The target is a CYTH domain-containing protein from Flavobacteriales.

Target sequence: MPIEIERKYLVHKHLLPKLEVFQYHSIIQGYLSSDPNLTIRIRLKNNKAFLTFKGKTTGISRTEIEIPVDVSVADELISSFELKTLVKKRYLIPFEEILIELDVFEGPLQGLILAEIELKSEGQEIVLPDWIADDVSDREEYYNSNLINS

Starting minibinder: MDLEEAFKGFPSEKFKAKQEEIGDDIYLKINAKIKDENGKEKKLYMKFKLNDKDLWDLLDKKKN

Every structure and verdict here is a computer prediction of the interface, and none is an experimental measurement.

## Trial 1: positions 10 and 54

Our first reference is the starting binder, and we make p.Phe10Thr and p.Asp54Met in it. Phe10, in a loop, rests against target Leu38, Phe53, Lys54, Gly55, Thr63 and Ile65, while Asp54 meets target Pro68. The pair is predicted to be severely damaging, leaving no reliable docking. Losing the broad aromatic surface is a plausible cause.

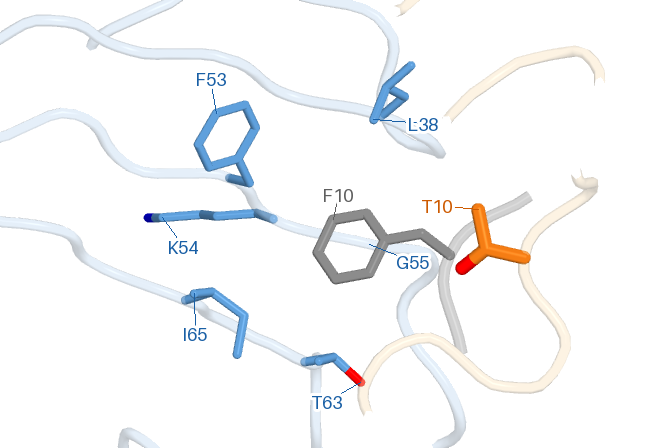
p.Phe10Thr is overlaid on the earlier pose near target Leu38, Phe53 and Ile65, with the old side chain gray, the new one orange and target residues blue. Only one of the repeated predictions is pictured each time, with dashes for its possible hydrogen bonds; the discussion ignores those that don't recur across predictions.

## Trial 2: positions 6 and 14

Next come p.Ala6Tyr and p.Lys14Asn. Ala6, in the first helix, grazes target Ile65, and the loop residue Lys14 forms a salt bridge with target Asp35. Together they are predicted to be tolerated, with no real change, so the reference stays. Tyr6 leans on Ile65, while Asn14 loses the bridge and only brushes target Leu38. Gain and loss may cancel.

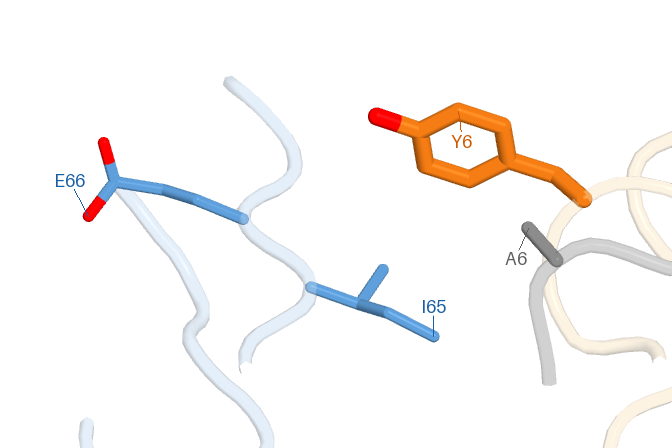
p.Ala6Tyr is shown beside target Ile65 and Glu66.

## Trial 3: positions 6 and 10

Now p.Ala6Tyr accompanies p.Phe10Tyr, both at positions that reach target Ile65. We expect this to hurt badly. The binder has no dependable placement. Since Tyr6 was tolerated a moment ago, suspicion falls on Tyr10, whose hydroxyl may be awkward to bury.

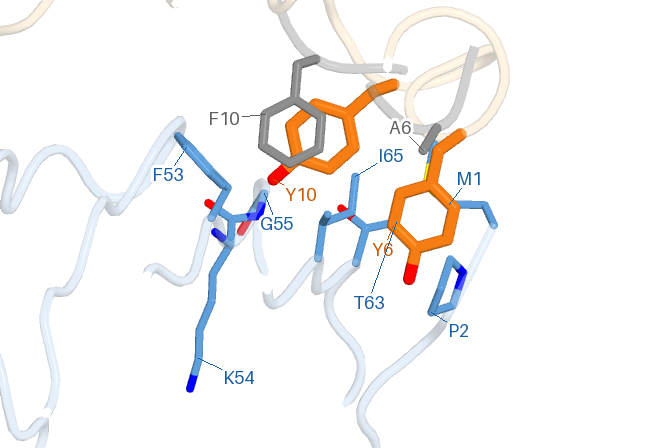
p.Phe10Tyr and p.Ala6Tyr appear with target Pro2, Phe53, Thr63 and Ile65.

## Trial 4: positions 15 and 44

We combine p.Phe15Tyr with p.Leu44Thr. In the first strand, Phe15 contacts target Leu38 and Phe53; in the third, Leu44 contacts target Leu32 and Phe81. The prediction is heavy damage, with the docking left uncertain. Both replacements bring a hydroxyl to a greasy surface, and either could be responsible.

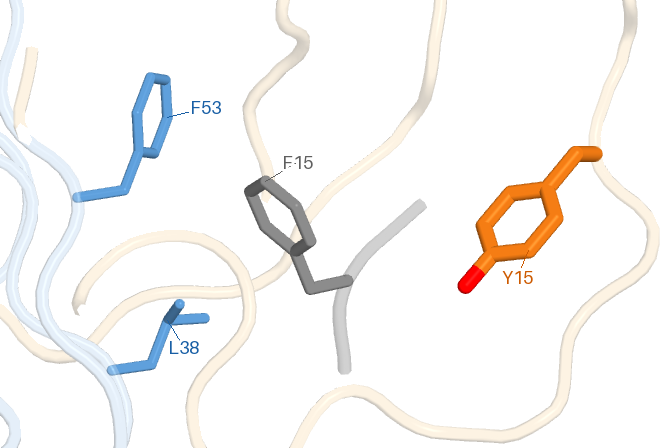
p.Phe15Tyr is overlaid on the earlier pose beside target Leu38 and Phe53.

## Trial 5: position 15

Here p.Phe15Leu alone replaces the ring facing target Leu38 and Phe53. It is predicted to be advantageous and becomes the reference. Leu15 keeps both partners. Elsewhere, binder Ile34 reaches Leu38, and binder Lys35 and Asn51 gain hydrogen bonds to target Asp35 and Asp70, respectively. Perhaps the smaller hydrophobic side chain lets the surfaces settle together.

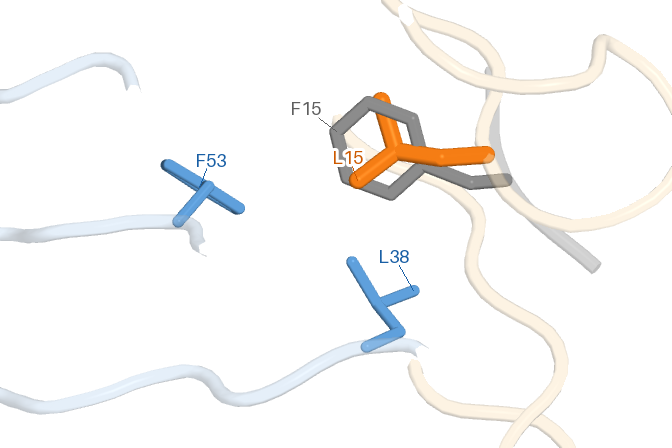
p.Phe15Leu is shown against target Leu38 and Phe53.

## Trial 6: positions 44 and 45

Consider p.Leu44Arg with p.Tyr45Glu. Leu44 lies against target Phe81, which Tyr45 just skims. These are expected to hurt greatly, and no convincing complex emerges. Charged groups probably make poor partners for that aromatic patch.

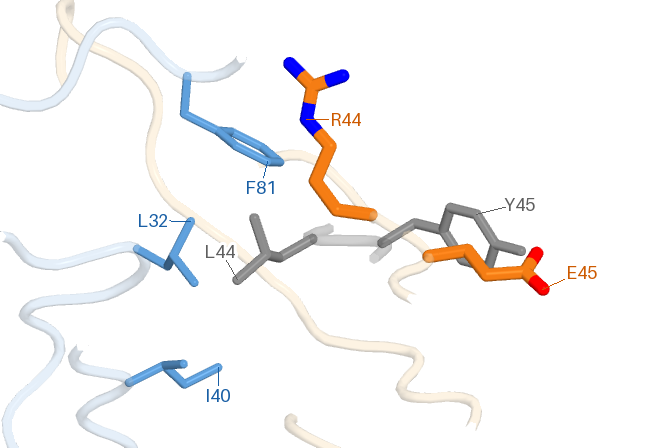
p.Leu44Arg and p.Tyr45Glu appear near target Leu32, Ile40 and Phe81.

## Trial 7: positions 28 and 35

In the second strand we try p.Leu28Tyr and p.Lys35Asn. Leu28 grazes target Ile67, and Lys35 has a backbone hydrogen bond to target Asp35. The combination is predicted to be very damaging. Tyr28 finds no lasting partner, the hydrogen bond disappears, and binder Met46 trades target Leu77 for Leu51 and Phe53. These modest changes hardly explain so large a drop.

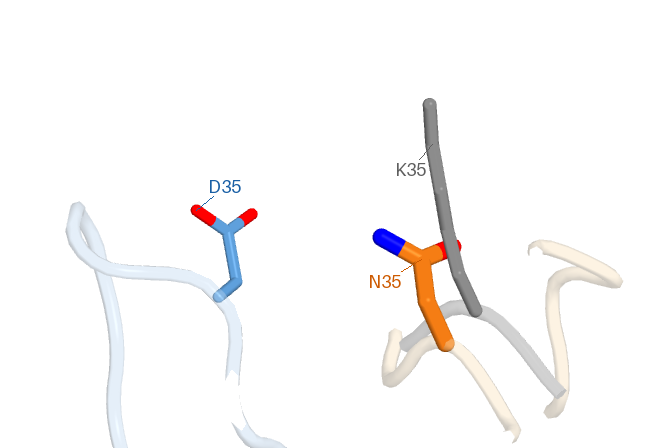
p.Lys35Asn is shown near target Asp35, with the old binder overlaid on the new pose.

## Trial 8: positions 10 and 45

We pair p.Phe10Met, at the loop's broad contact around target Phe53, with p.Tyr45Gln, at the edge of target Phe81. This is expected to hurt. Met10 keeps target Phe53, Lys54 and Ile65 but loses Leu38, Gly55 and Thr63, and Gln45 makes no steady contact. A flexible chain may cover this surface less well than a flat ring.

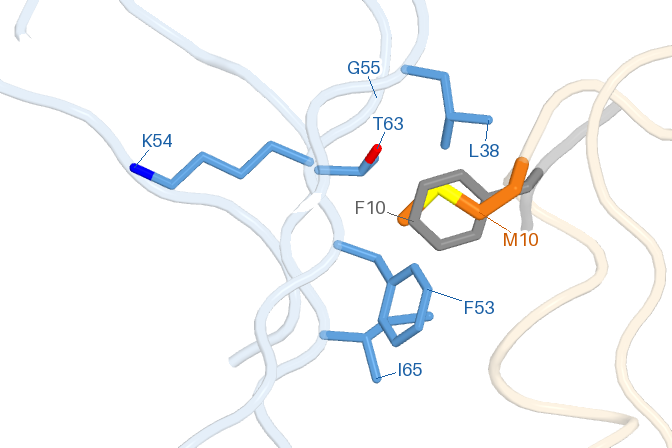
p.Phe10Met is shown among target Leu38, Phe53, Thr63 and Ile65.

## Trial 9: positions 7 and 58

Take p.Phe7Arg with p.Leu58Ile. Phe7 sits in the helix against target Phe53, Ile65 and Ile67, whereas Leu58 has no persistent target contact. Severe damage is predicted, with no trustworthy binding position. The likelier culprit is arginine's charge in that hydrophobic cluster.

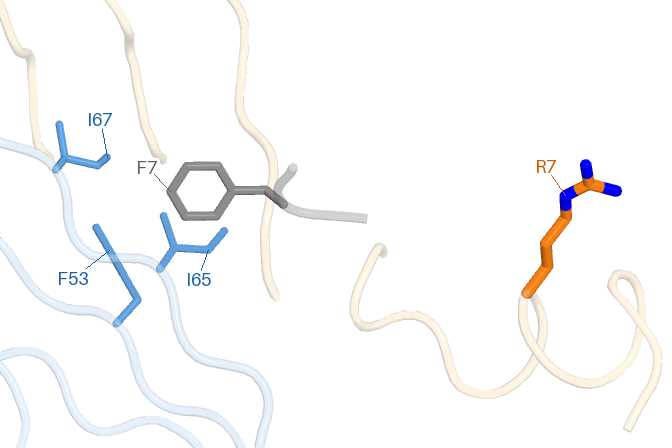
p.Phe7Arg is overlaid on the earlier pose near target Phe53, Ile65 and Ile67.

## Trial 10: positions 32 and 48

The replacements are p.Ala32Ile and p.Phe48Leu, both in strands. Ala32 lightly meets target Leu38 and Ile40, and Phe48 covers target Leu51, Val69 and Val73. They are predicted to be damaging. The binder shifts, putting Ile32 against target Ile40 and Phe53, and Leu48 against target Ile67 and Val69. Redistributing bulk may spoil the fit even when everything stays hydrophobic.

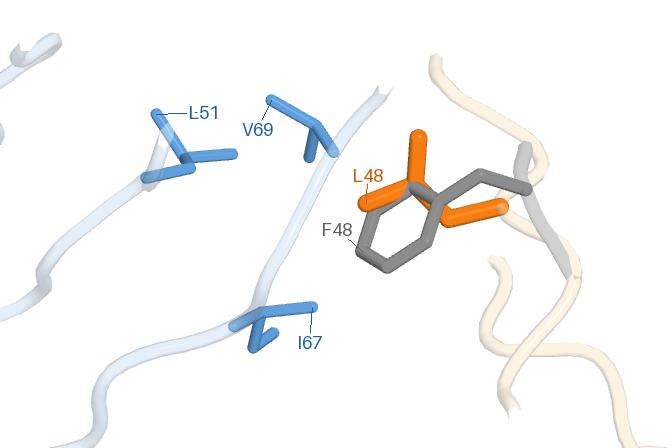
p.Phe48Leu appears near target Leu51, Ile67 and Val69, with the old binder overlaid on the new pose.

## Trial 11: positions 15 and 60

Now we make p.Leu15Ile and p.Asp60Tyr. Leu15 touches target Leu38 and Phe53, while Asp60 has no regular partner on the target. We expect the pair to hurt. Ile15 keeps both contacts and Tyr60 adds none, but the hydrogen bonds gained in trial 5 vanish. Isoleucine's branching near the backbone may matter, though Tyr60 cannot be excluded.

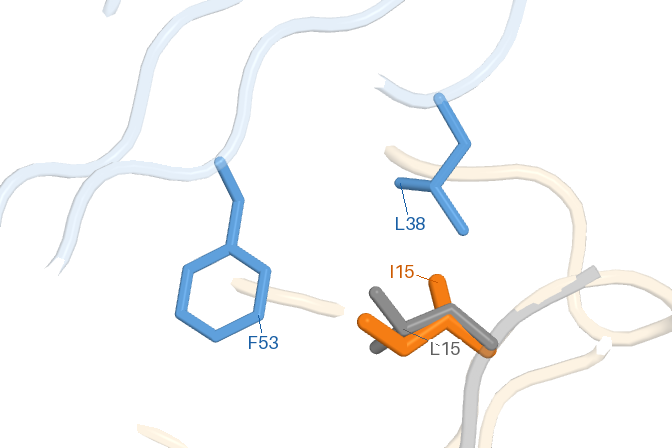
p.Leu15Ile is shown beside target Leu38 and Phe53.

## Trial 12: positions 15 and 35

With p.Leu15Ala and p.Lys35Ile, we alter the contact with target Leu38 and Phe53 and the residue hydrogen-bonded to target Asp35. The result is predicted to be highly damaging, and the binder's placement becomes unreliable. Alanine may leave a gap, although Ile35 could contribute too.

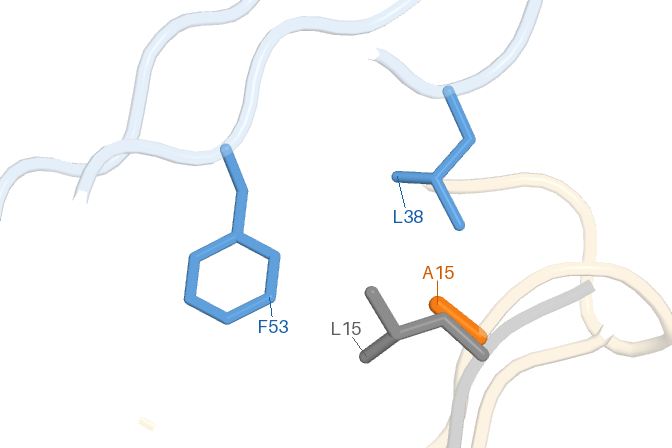
p.Leu15Ala is shown near target Leu38 and Phe53.

## Trial 13: positions 12 and 54

Next are p.Ser12Asn and p.Asp54Lys. Ser12, in the loop, has no stable target contact, and Asp54, in the fourth strand, rests on target Pro68. These are expected to help, and both enter the reference. The binder repositions, Asn12 hydrogen-bonds to the backbone of target Asn37, and Lys54 only grazes Pro68. The new bond may be the benefit, or the charge reversal near target Asp70.

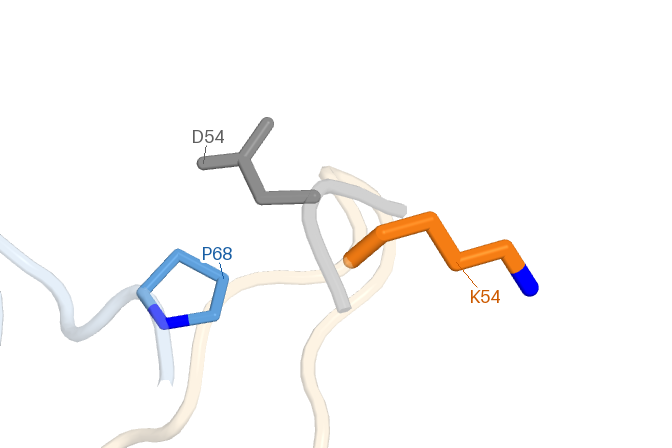
p.Asp54Lys is shown beside target Pro68.

## Trial 14: positions 34 and 44

We introduce p.Ile34Glu and p.Leu44Arg. Ile34 lies against target Ser33, and Leu44 against target Leu32 and Phe81. A large penalty is expected, with no credible docking. As in trial 6, charge probably suits this largely nonpolar region poorly.

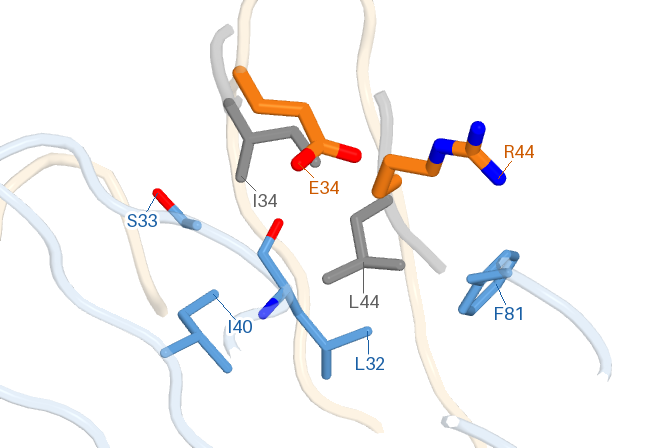
p.Ile34Glu and p.Leu44Arg are overlaid on the earlier pose near target Leu32, Ser33 and Phe81.

## Trial 15: positions 6 and 63

Here p.Ala6Tyr returns with p.Lys63Val. Ala6 skims target Ile65, and Lys63, near the binder's end, contacts target Phe81. The pair is predicted to be advantageous, so we carry both forward. Tyr6 spans target Pro2 and Ile65, while Val63 keeps Phe81. Wider coverage and an uncharged partner for that ring could each contribute.

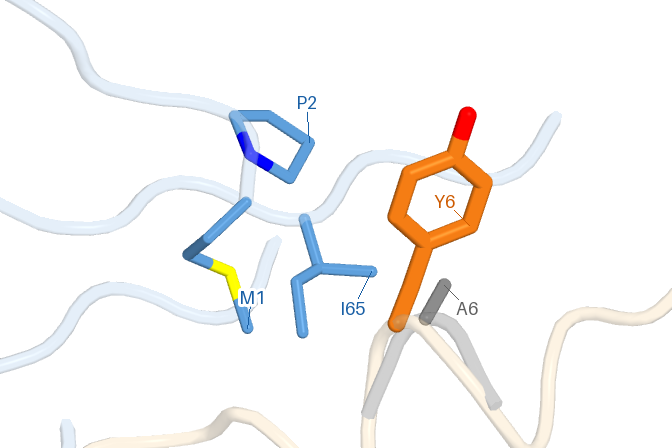
p.Ala6Tyr appears with target Met1, Pro2 and Ile65.

## Trial 16: positions 28 and 34

Consider p.Leu28Glu and p.Ile34Ala. Leu28 brushes target Ile67, and Ile34 meets target Ser33. They are expected to hurt severely, leaving the complex poorly defined. Removing hydrophobic bulk from this strand might weaken the interface or the binder's own fold.

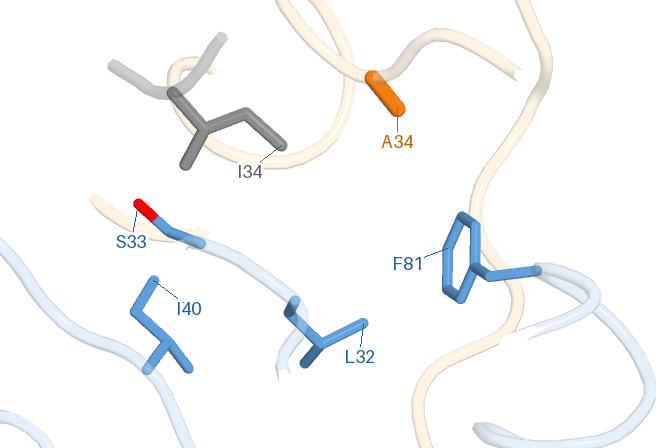
p.Ile34Ala is overlaid on the earlier pose near target Leu32, Ser33, Ile40 and Phe81.

## Trial 17: positions 9 and 35

We try p.Gly9Tyr with p.Lys35Arg. Gly9, in the helix, grazes target Met1, and Lys35 now only skims target Asp35. This is predicted to be strongly damaging. Tyr9 still hardly reaches Met1, although Arg35 forms a salt bridge with Asp35. The binder shifts, and its Pro11, Lys14 and Leu44 lose contacts while others gain them. That rearrangement may outweigh the bridge.

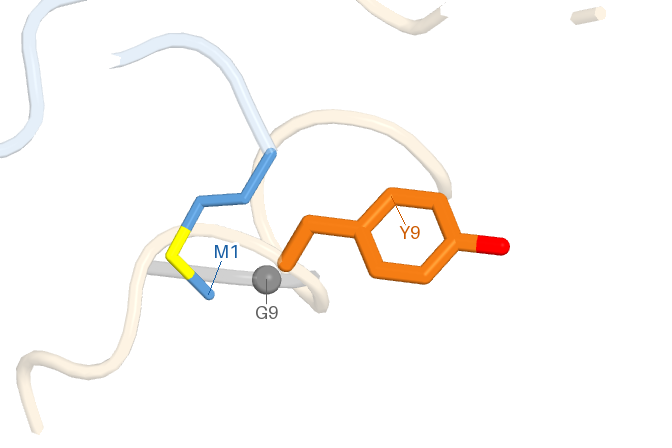
p.Gly9Tyr is shown near target Met1.

## Trial 18: position 10

On its own, p.Phe10Val replaces the ring touching target Leu38, Phe53, Lys54, Gly55 and Thr63. It is expected to hurt. Val10 merely brushes target Leu38, Thr63 and Ile65, and binder Pro11 loses Thr63. Valine appears too small to cover this surface.

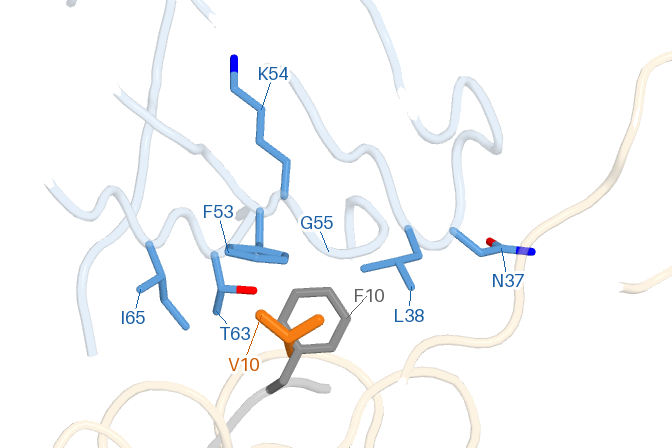
p.Phe10Val is shown among target Leu38, Phe53, Thr63 and Ile65.

## What this target wants

The best design overall comes from trial 15 and carries p.Ala6Tyr, p.Ser12Asn, p.Phe15Leu, p.Asp54Lys and p.Lys63Val. It is predicted to be far better than the start, with a confidently modelled interface.

Final sequence: MDLEEYFKGFPNEKLKAKQEEIGDDIYLKINAKIKDENGKEKKLYMKFKLNDKKLWDLLDKKVN

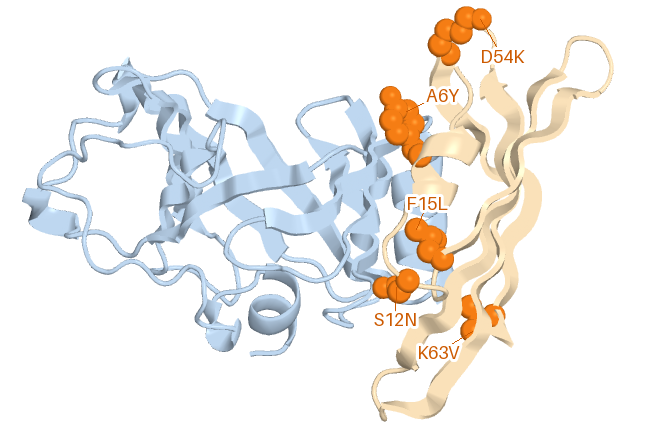
The final complex shows the target in pale blue and the binder in pale orange, with side chains that differ from the start as orange spheres.

The predictions favor a hydrophobic center around target Leu38, Phe53 and Ile65, covered by binder Phe7, Phe10 and Leu15. The evidence is cleanest at positions 10 and 15, where single replacements favor phenylalanine over valine and leucine over phenylalanine, respectively. Binder Ile30, Ile34, Leu44, Met46 and Phe48 extend the nonpolar face across the strands.

At the edges, the favored design places Tyr6 against target Pro2 and Ile65, and Val63 against target Phe81. Binder Asn12 bonds to the backbone of target Asn37, and Lys14 pairs with target Asp35. Binder Trp56 makes backbone hydrogen bonds with target Pro68 and Asp70, and Lys61 pairs with target Glu76, though neither position is varied here.

The predictions argue against shrinking position 10 or adding a hydroxyl there, and against putting charges at positions 7, 28, 34 or 44. Most of that evidence comes from paired replacements, so individual blame remains uncertain. Overall, they favor keeping the hydrophobic face snug and placing polar partners around its rim.